Reading a nanobody interface on a Knr4/Smi1-like protein

The target, a Knr4/Smi1-like domain-containing protein from Ruminococcus: MYNMKERIEHIKAVQDNWMQSEFASPATDSQIEAFEKTANVIIPESYKVFLRLSNGAELFGGDCKLYSADMNVKFRINYDFSNGSVPDELLILGFYNSQHICFDKRYDSFIFYEYEDYDDISEECLMFSDFYEVLDYITDIATT

The starting nanobody: EVQLVESGGGLVQAGGSLRLSCVASGIPIRFNQMAWYRQPPGNERDWVATILYRSTRYADSVKGRFTVSRDNAKNTLYLQMNSLEPEDTATYYCWDRQNNIWGQGTLVTVSS

In silico complex, binder last:
Amino acid sequence: MYNMKERIEHIKAVQDNWMQSEFASPATDSQIEAFEKTANVIIPESYKVFLRLSNGAELFGGDCKLYSADMNVKFRINYDFSNGSVPDELLILGFYNSQHICFDKRYDSFIFYEYEDYDDISEECLMFSDFYEVLDYITDIATT
Amino acid sequence: EVQLVESGGGLVQAGGSLRLSCVASGIPIRFNQMAWYRQPPGNERDWVATILYRSTRYADSVKGRFTVSRDNAKNTLYLQMNSLEPEDTATYYCWDRQNNIWGQGTLVTVSS
């Protein structure tokens, strides 16, 4: 129903003094493509839609961090705060609390991952079909 | 203190319909990954359907015949089963993945 820009505007509208969100300048297609080439990754299209509006973000007082397509920053796509424990099959896009927000190319799906869960990941487990749903899910939790 | 209680099982003729309910208490299930599994007599527990937020997934054997849904106000998970076949005979369980909690199950018997 809502496009990505409307989702970002909704998040801005629901924030308060204790639950602020910060967005970044948009990424260009050239910046995204250069990142994909340099990092040897393929970013899912629904996340690229987000990047073209905000090249990374910190949401809801820091409970959520969405990583950027920028090799020159710490919180770039595929940054692993758990020191390399995330399997290579998962593309790391951010975190939500203690969990990695990942894209699993085997299932063309987004997941919330903690390192002990990987062997149990299957198509019937905790999966979202696109990044719009991931963002809606996080937003609904934060505002409920 | 979290409990899942299934109901709605029973005996039904092939081609019939049945709606199972799974009432959750102790926590809201709105944001949890909830699933239905079934265990046919003498067999292992098989995955049937999953609901997470707005997304649903189904085992191939039930696609188009079964529908999983959730009523957040009642904190209840449903499984609508249509066009039932004898092979659907099983004890049906609901599962909350986040809490790793199963219900006690409800028996569905589909007669030919």

The site is an acidic surface with hydrophobic patches, formed mainly by target residues E123 to F128 and a helix bearing E133, D136, Y137, D140 and I141. The nanobody, numbered sequentially rather than by an antibody scheme, meets it with its CDR loops and some framework. Every structure and binding outcome here is computed, with nothing measured. Each round is compared with the current lead, initially the starting design.

What does R57->Y do in the binder's CDR2? Predicted affinity is much lower. The arginine hydrogen-bonds to the target's S109 and the backbone of E123, whereas the tyrosine variant cannot be placed reliably. A long, positive hydrogen-bond donor probably suits this acidic edge better than a neutral ring.

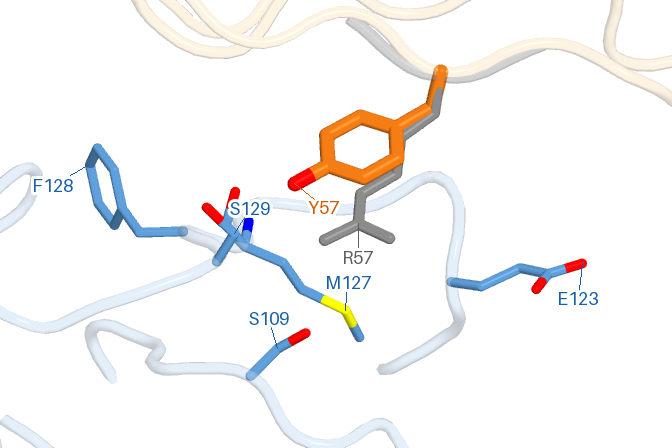
R57->Y overlaid on the earlier pose near target S109, E123 and M127, with the old side chain gray, the new one orange and target residues blue. Here and below, any dashes link polar atoms that lie close in one sampled model; some don't hold up in repeat predictions, and the text doesn't count them.

How does P28->N fare in CDR1? It is computed to be unfavorable. The proline makes no consistent contact with the target, yet the variant's pose is uncertain. Contacts do not explain this, though proline may help hold the loop in shape.

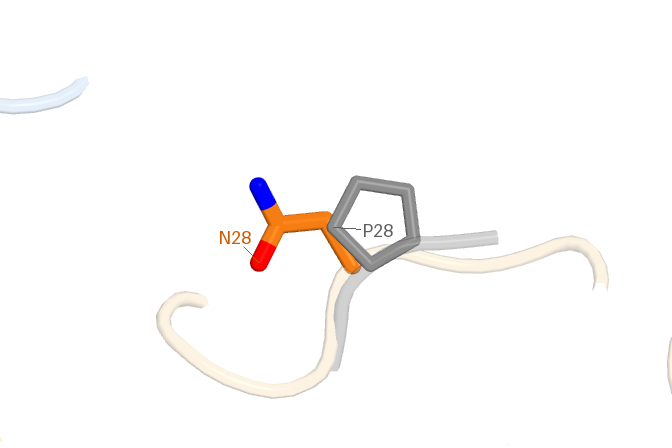
P28->N overlaid on the earlier pose, with no target residue close enough to draw.

What about R30->L, in the same loop? Predicted affinity is essentially unchanged, and the current lead stays. The arginine only grazes the target's D140 and T144, and leucine grazes T144 alone. Binder R54 also loses its salt bridge to target D136, suggesting that neither this bridge nor the charge at 30 is essential.

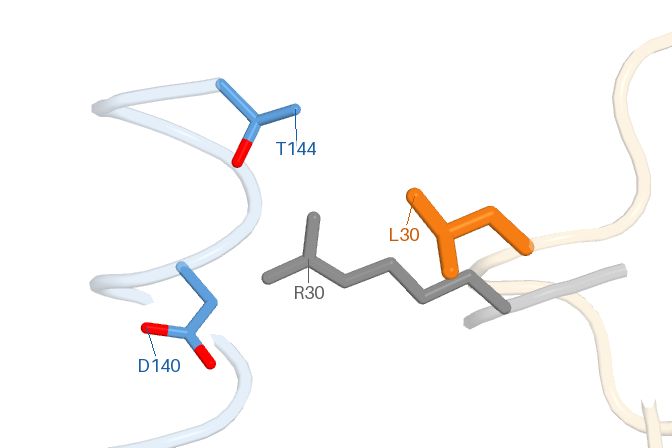
R30->L beside target D140 and T144.

Back in CDR2, what follows from R57->I? The variant is predicted to bind much more weakly. Isoleucine cannot offer arginine's side-chain hydrogen bonds to target S109 and E123, and no dependable pose emerges. Aromatic and aliphatic replacements both fare poorly, which points to a need for arginine's reach and polar tip.

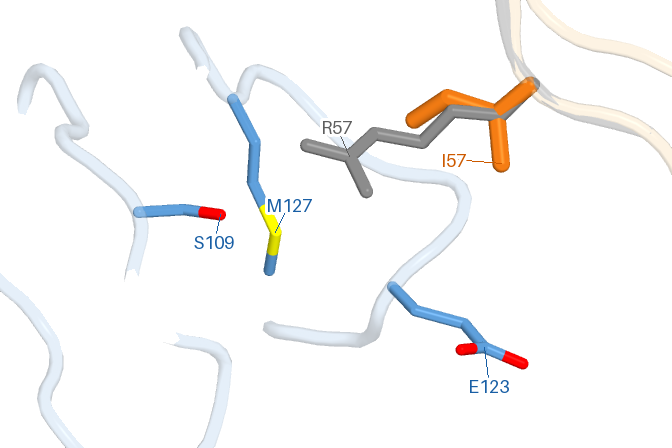
R57->I overlaid on the earlier pose near target S109, E123 and M127.

How does CDR2 respond to L52->I? The mutation is computed to be roughly neutral and is not kept. Leucine rests against target L126, M127 and F128. Isoleucine trades M127 for Y137, while binder Y53 gains contact with target E133. This greasy patch seems to accept either shape at that size.

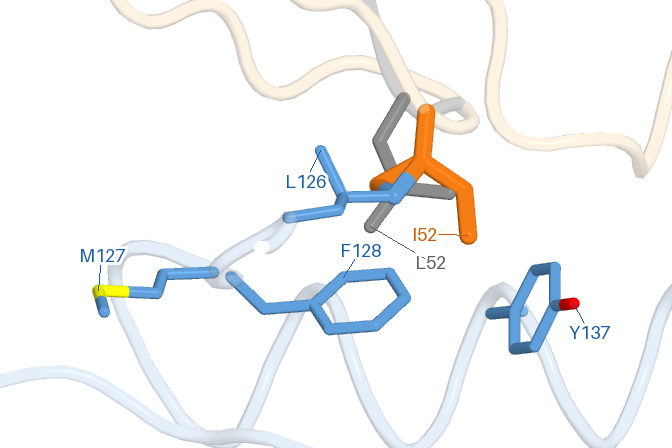
L52->I among target L126, M127, F128 and Y137.

And L52->Y? Predicted affinity is far lower. Leucine's fit against target L126, M127 and F128 gives way to a complex that cannot be modelled with confidence. The larger ring may crowd the patch.

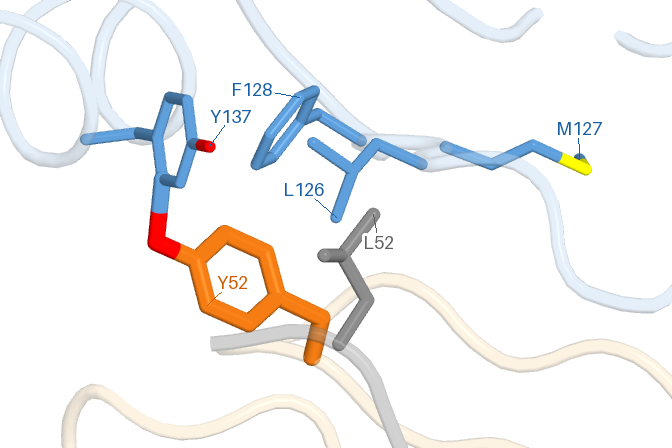
L52->Y with target L126, M127, F128 and Y137.

What happens with R30->F in CDR1? It is computed to be strongly unfavorable. Arginine's light touch on target D140 and T144 leaves little to lose, yet the variant has no trustworthy pose. Since leucine is tolerated, lost charge is an unlikely cause, and the bulky ring may instead disturb the loop.

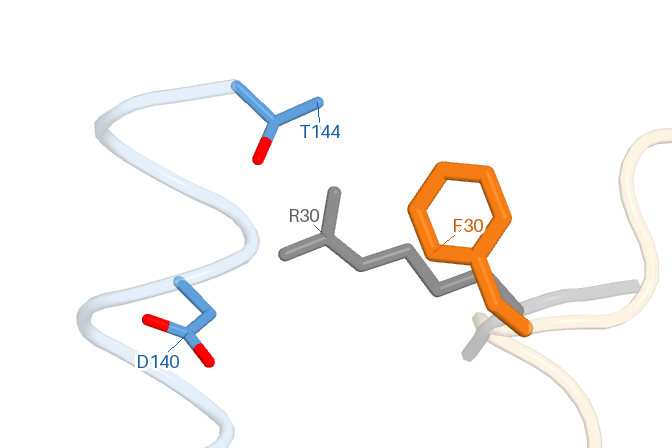
R30->F overlaid on the earlier pose near target D140 and T144.

Turning to CDR3, what does N100->K bring? The variant is predicted to bind much more tightly and becomes the current lead. The asparagine has no lasting target contact, while lysine just reaches the target's E116 and D117. Elsewhere, binder T50 gains contact with target M127, binder S55 meets target F128, and binder R57 hydrogen-bonds to the target's L126 backbone. Binder Y53 and R54 lose a backbone hydrogen bond and a salt bridge, respectively, with target D136. Such faint lysine contacts hardly explain the gain alone, so broader electrostatic attraction and the resettled CDR2 may both contribute.

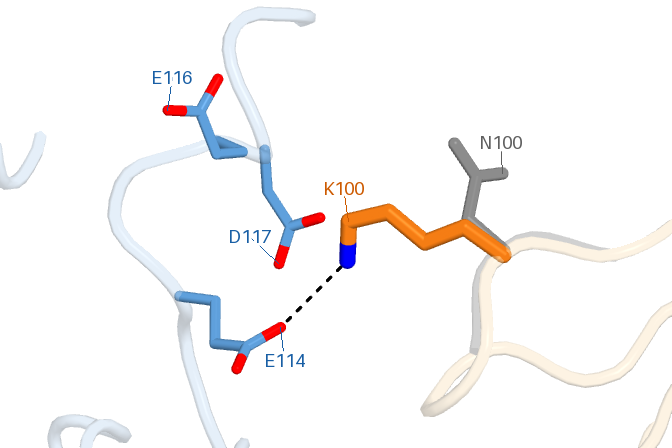
N100->K near target E114, E116 and D117, with the old binder overlaid on the new pose.

With K100 in place, how does L52->Y fare? Predicted affinity is again far lower. Leucine now lies against target M127, F128 and Y137, and tyrosine keeps all three while adding a hydrogen bond to Y137. Binder Y53 regains its bond to the target's D136 backbone, but binder S55 leaves target F128. Extra hydrogen bonds apparently cannot offset an oversized side chain.

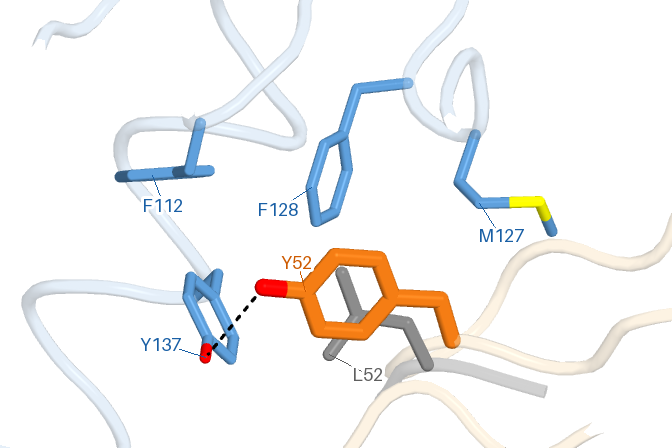
L52->Y among target F112, M127, F128 and Y137.

What does S55->N do in CDR2? It is computed to be favorable and joins K100 in the current lead. Serine simply leans on target M127 and F128, whereas asparagine hydrogen-bonds to the M127 backbone and to E133. Its longer amide plausibly links two polar partners that serine does not engage in this pose.

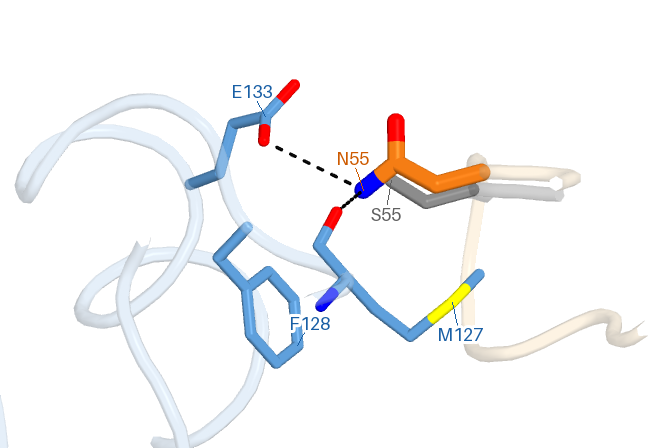
S55->N beside target M127, F128 and E133.

Nearby, what is the effect of T50->A? The variant is predicted to bind far more weakly. Threonine sits against target M127, while alanine merely brushes target E124. Binder R57 also loses a salt bridge to target E123, and binder R97 a hydrogen bond to the target's F112 backbone. Threonine may be a support that keeps these other contacts aligned.

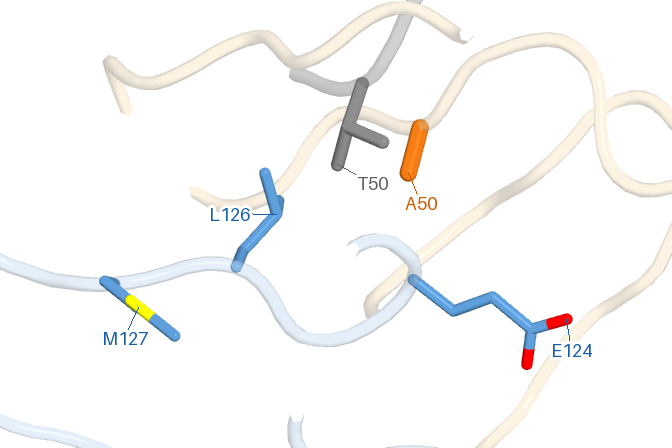
T50->A near target E124, L126 and M127.

How does F31->Y play out in CDR1? Predicted affinity is lower. Both residues hydrogen-bond through their backbone to target Y137 and lie against Y137, D140 and I141. Tyrosine replaces phenylalanine's packing on target T144 with a hydrogen bond, which may not repay the cost of taking its hydroxyl out of water.

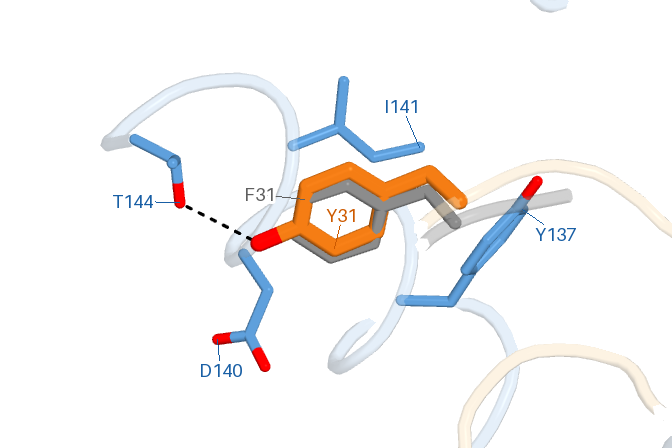
F31->Y against target Y137, D140, I141 and T144.

What comes of Y53->R in CDR2? It is computed to be highly unfavorable. The tyrosine nestles among target F128, D136, Y137 and D140, hydrogen-bonding to D140 and the D136 backbone. With arginine, the binder's placement becomes uncertain. Despite the nearby acids, positive charge seems a poor substitute for a flat ring with a hydroxyl.

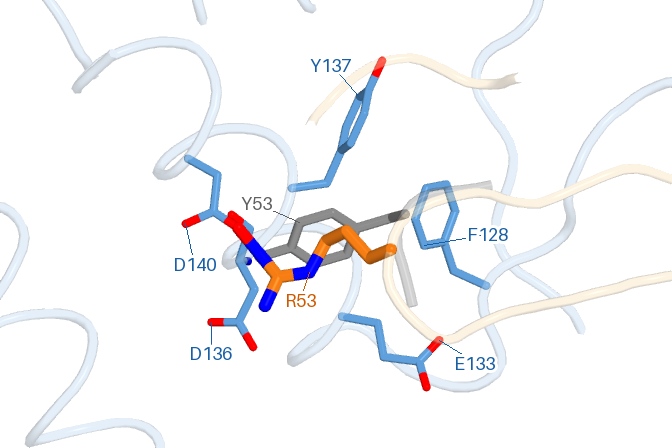
Y53->R with target F128, E133, D136, Y137 and D140.

What about L52->F? This variant is predicted to bind much more weakly. Phenylalanine keeps leucine's contacts with target F128 and Y137 but swaps M127 for L126. Binder T50 shifts from target M127 to E124 and L126, and binder N55 also meets L126. Binder R57 loses its salt bridge to target E123 and its bond to the L126 backbone. Since this ring has no hydroxyl, bulk is the likelier problem for both aromatics.

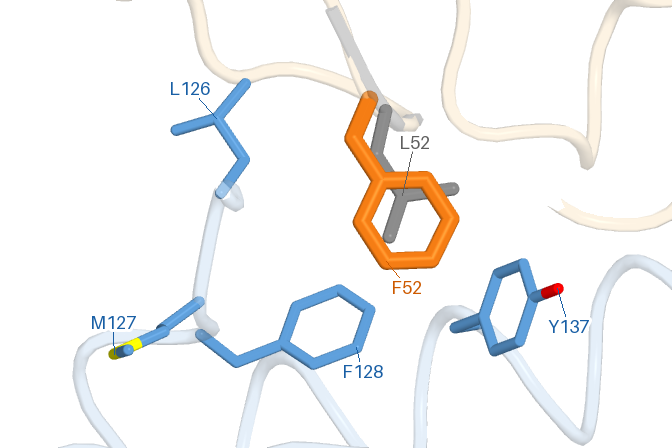
L52->F among target L126, M127, F128 and Y137.

How does Q33->I fare at the end of CDR1? Predicted affinity is sharply lower. In the current lead, glutamine hydrogen-bonds to the target's E124 backbone. Isoleucine's side chain cannot do so, and the variant finds no convincing pose, suggesting that this polar link helps position the binder.

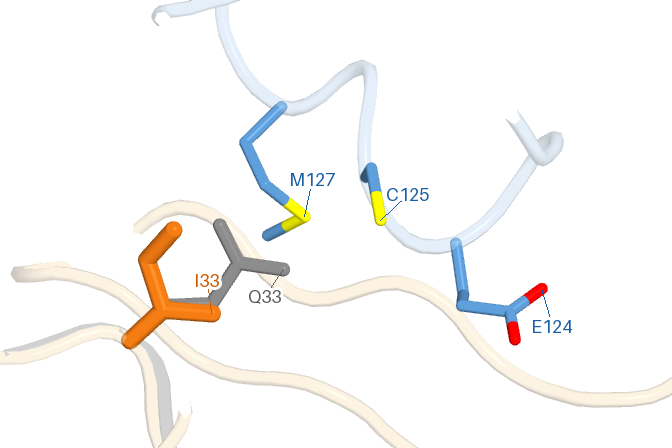
Q33->I overlaid on the earlier pose near target E124, C125 and M127.

The best design overall is N100->K + S55->N, with a confidently modelled interface and much higher predicted affinity than the start: EVQLVESGGGLVQAGGSLRLSCVASGIPIRFNQMAWYRQPPGNERDWVATILYRNTRYADSVKGRFTVSRDNAKNTLYLQMNSLEPEDTATYYCWDRQNKIWGQGTLVTVSS

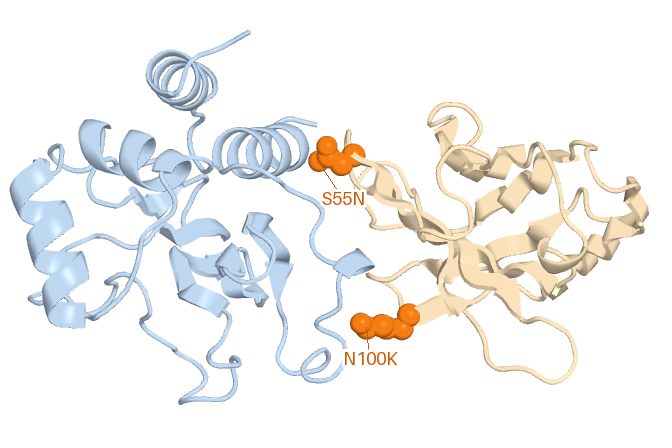
The final complex, with the target pale blue, the binder pale orange and side chains that differ from the start as orange spheres.

For this target, the predictions favor a closely fitted hydrophobic center ringed by polar anchors. On the binder, that means phenylalanine at 31 and tyrosine at 53 against the target's Y137 helix, leucine or similarly sized isoleucine at 52 on target F128, and threonine at 50 against target M127. Around them, binder Q33, N55 and R57 hydrogen-bond to the target backbone between E123 and M127, with N55 also engaging E133 and R57 pairing with E123. Lysine is favored at binder position 100, near target E116 and D117. Binder Y37 and W47 on target E124, and binder R97 at target F112, complete the modelled interface but are untested by mutation.

The predictions argue against aromatic rings at binder positions 30 and 52, uncharged bulky replacements at 57, isoleucine at 33, alanine at 50, an added hydroxyl at 31 and asparagine in place of P28. Positive charge appears useful at the acidic rim, but not at the expense of the ring at 53.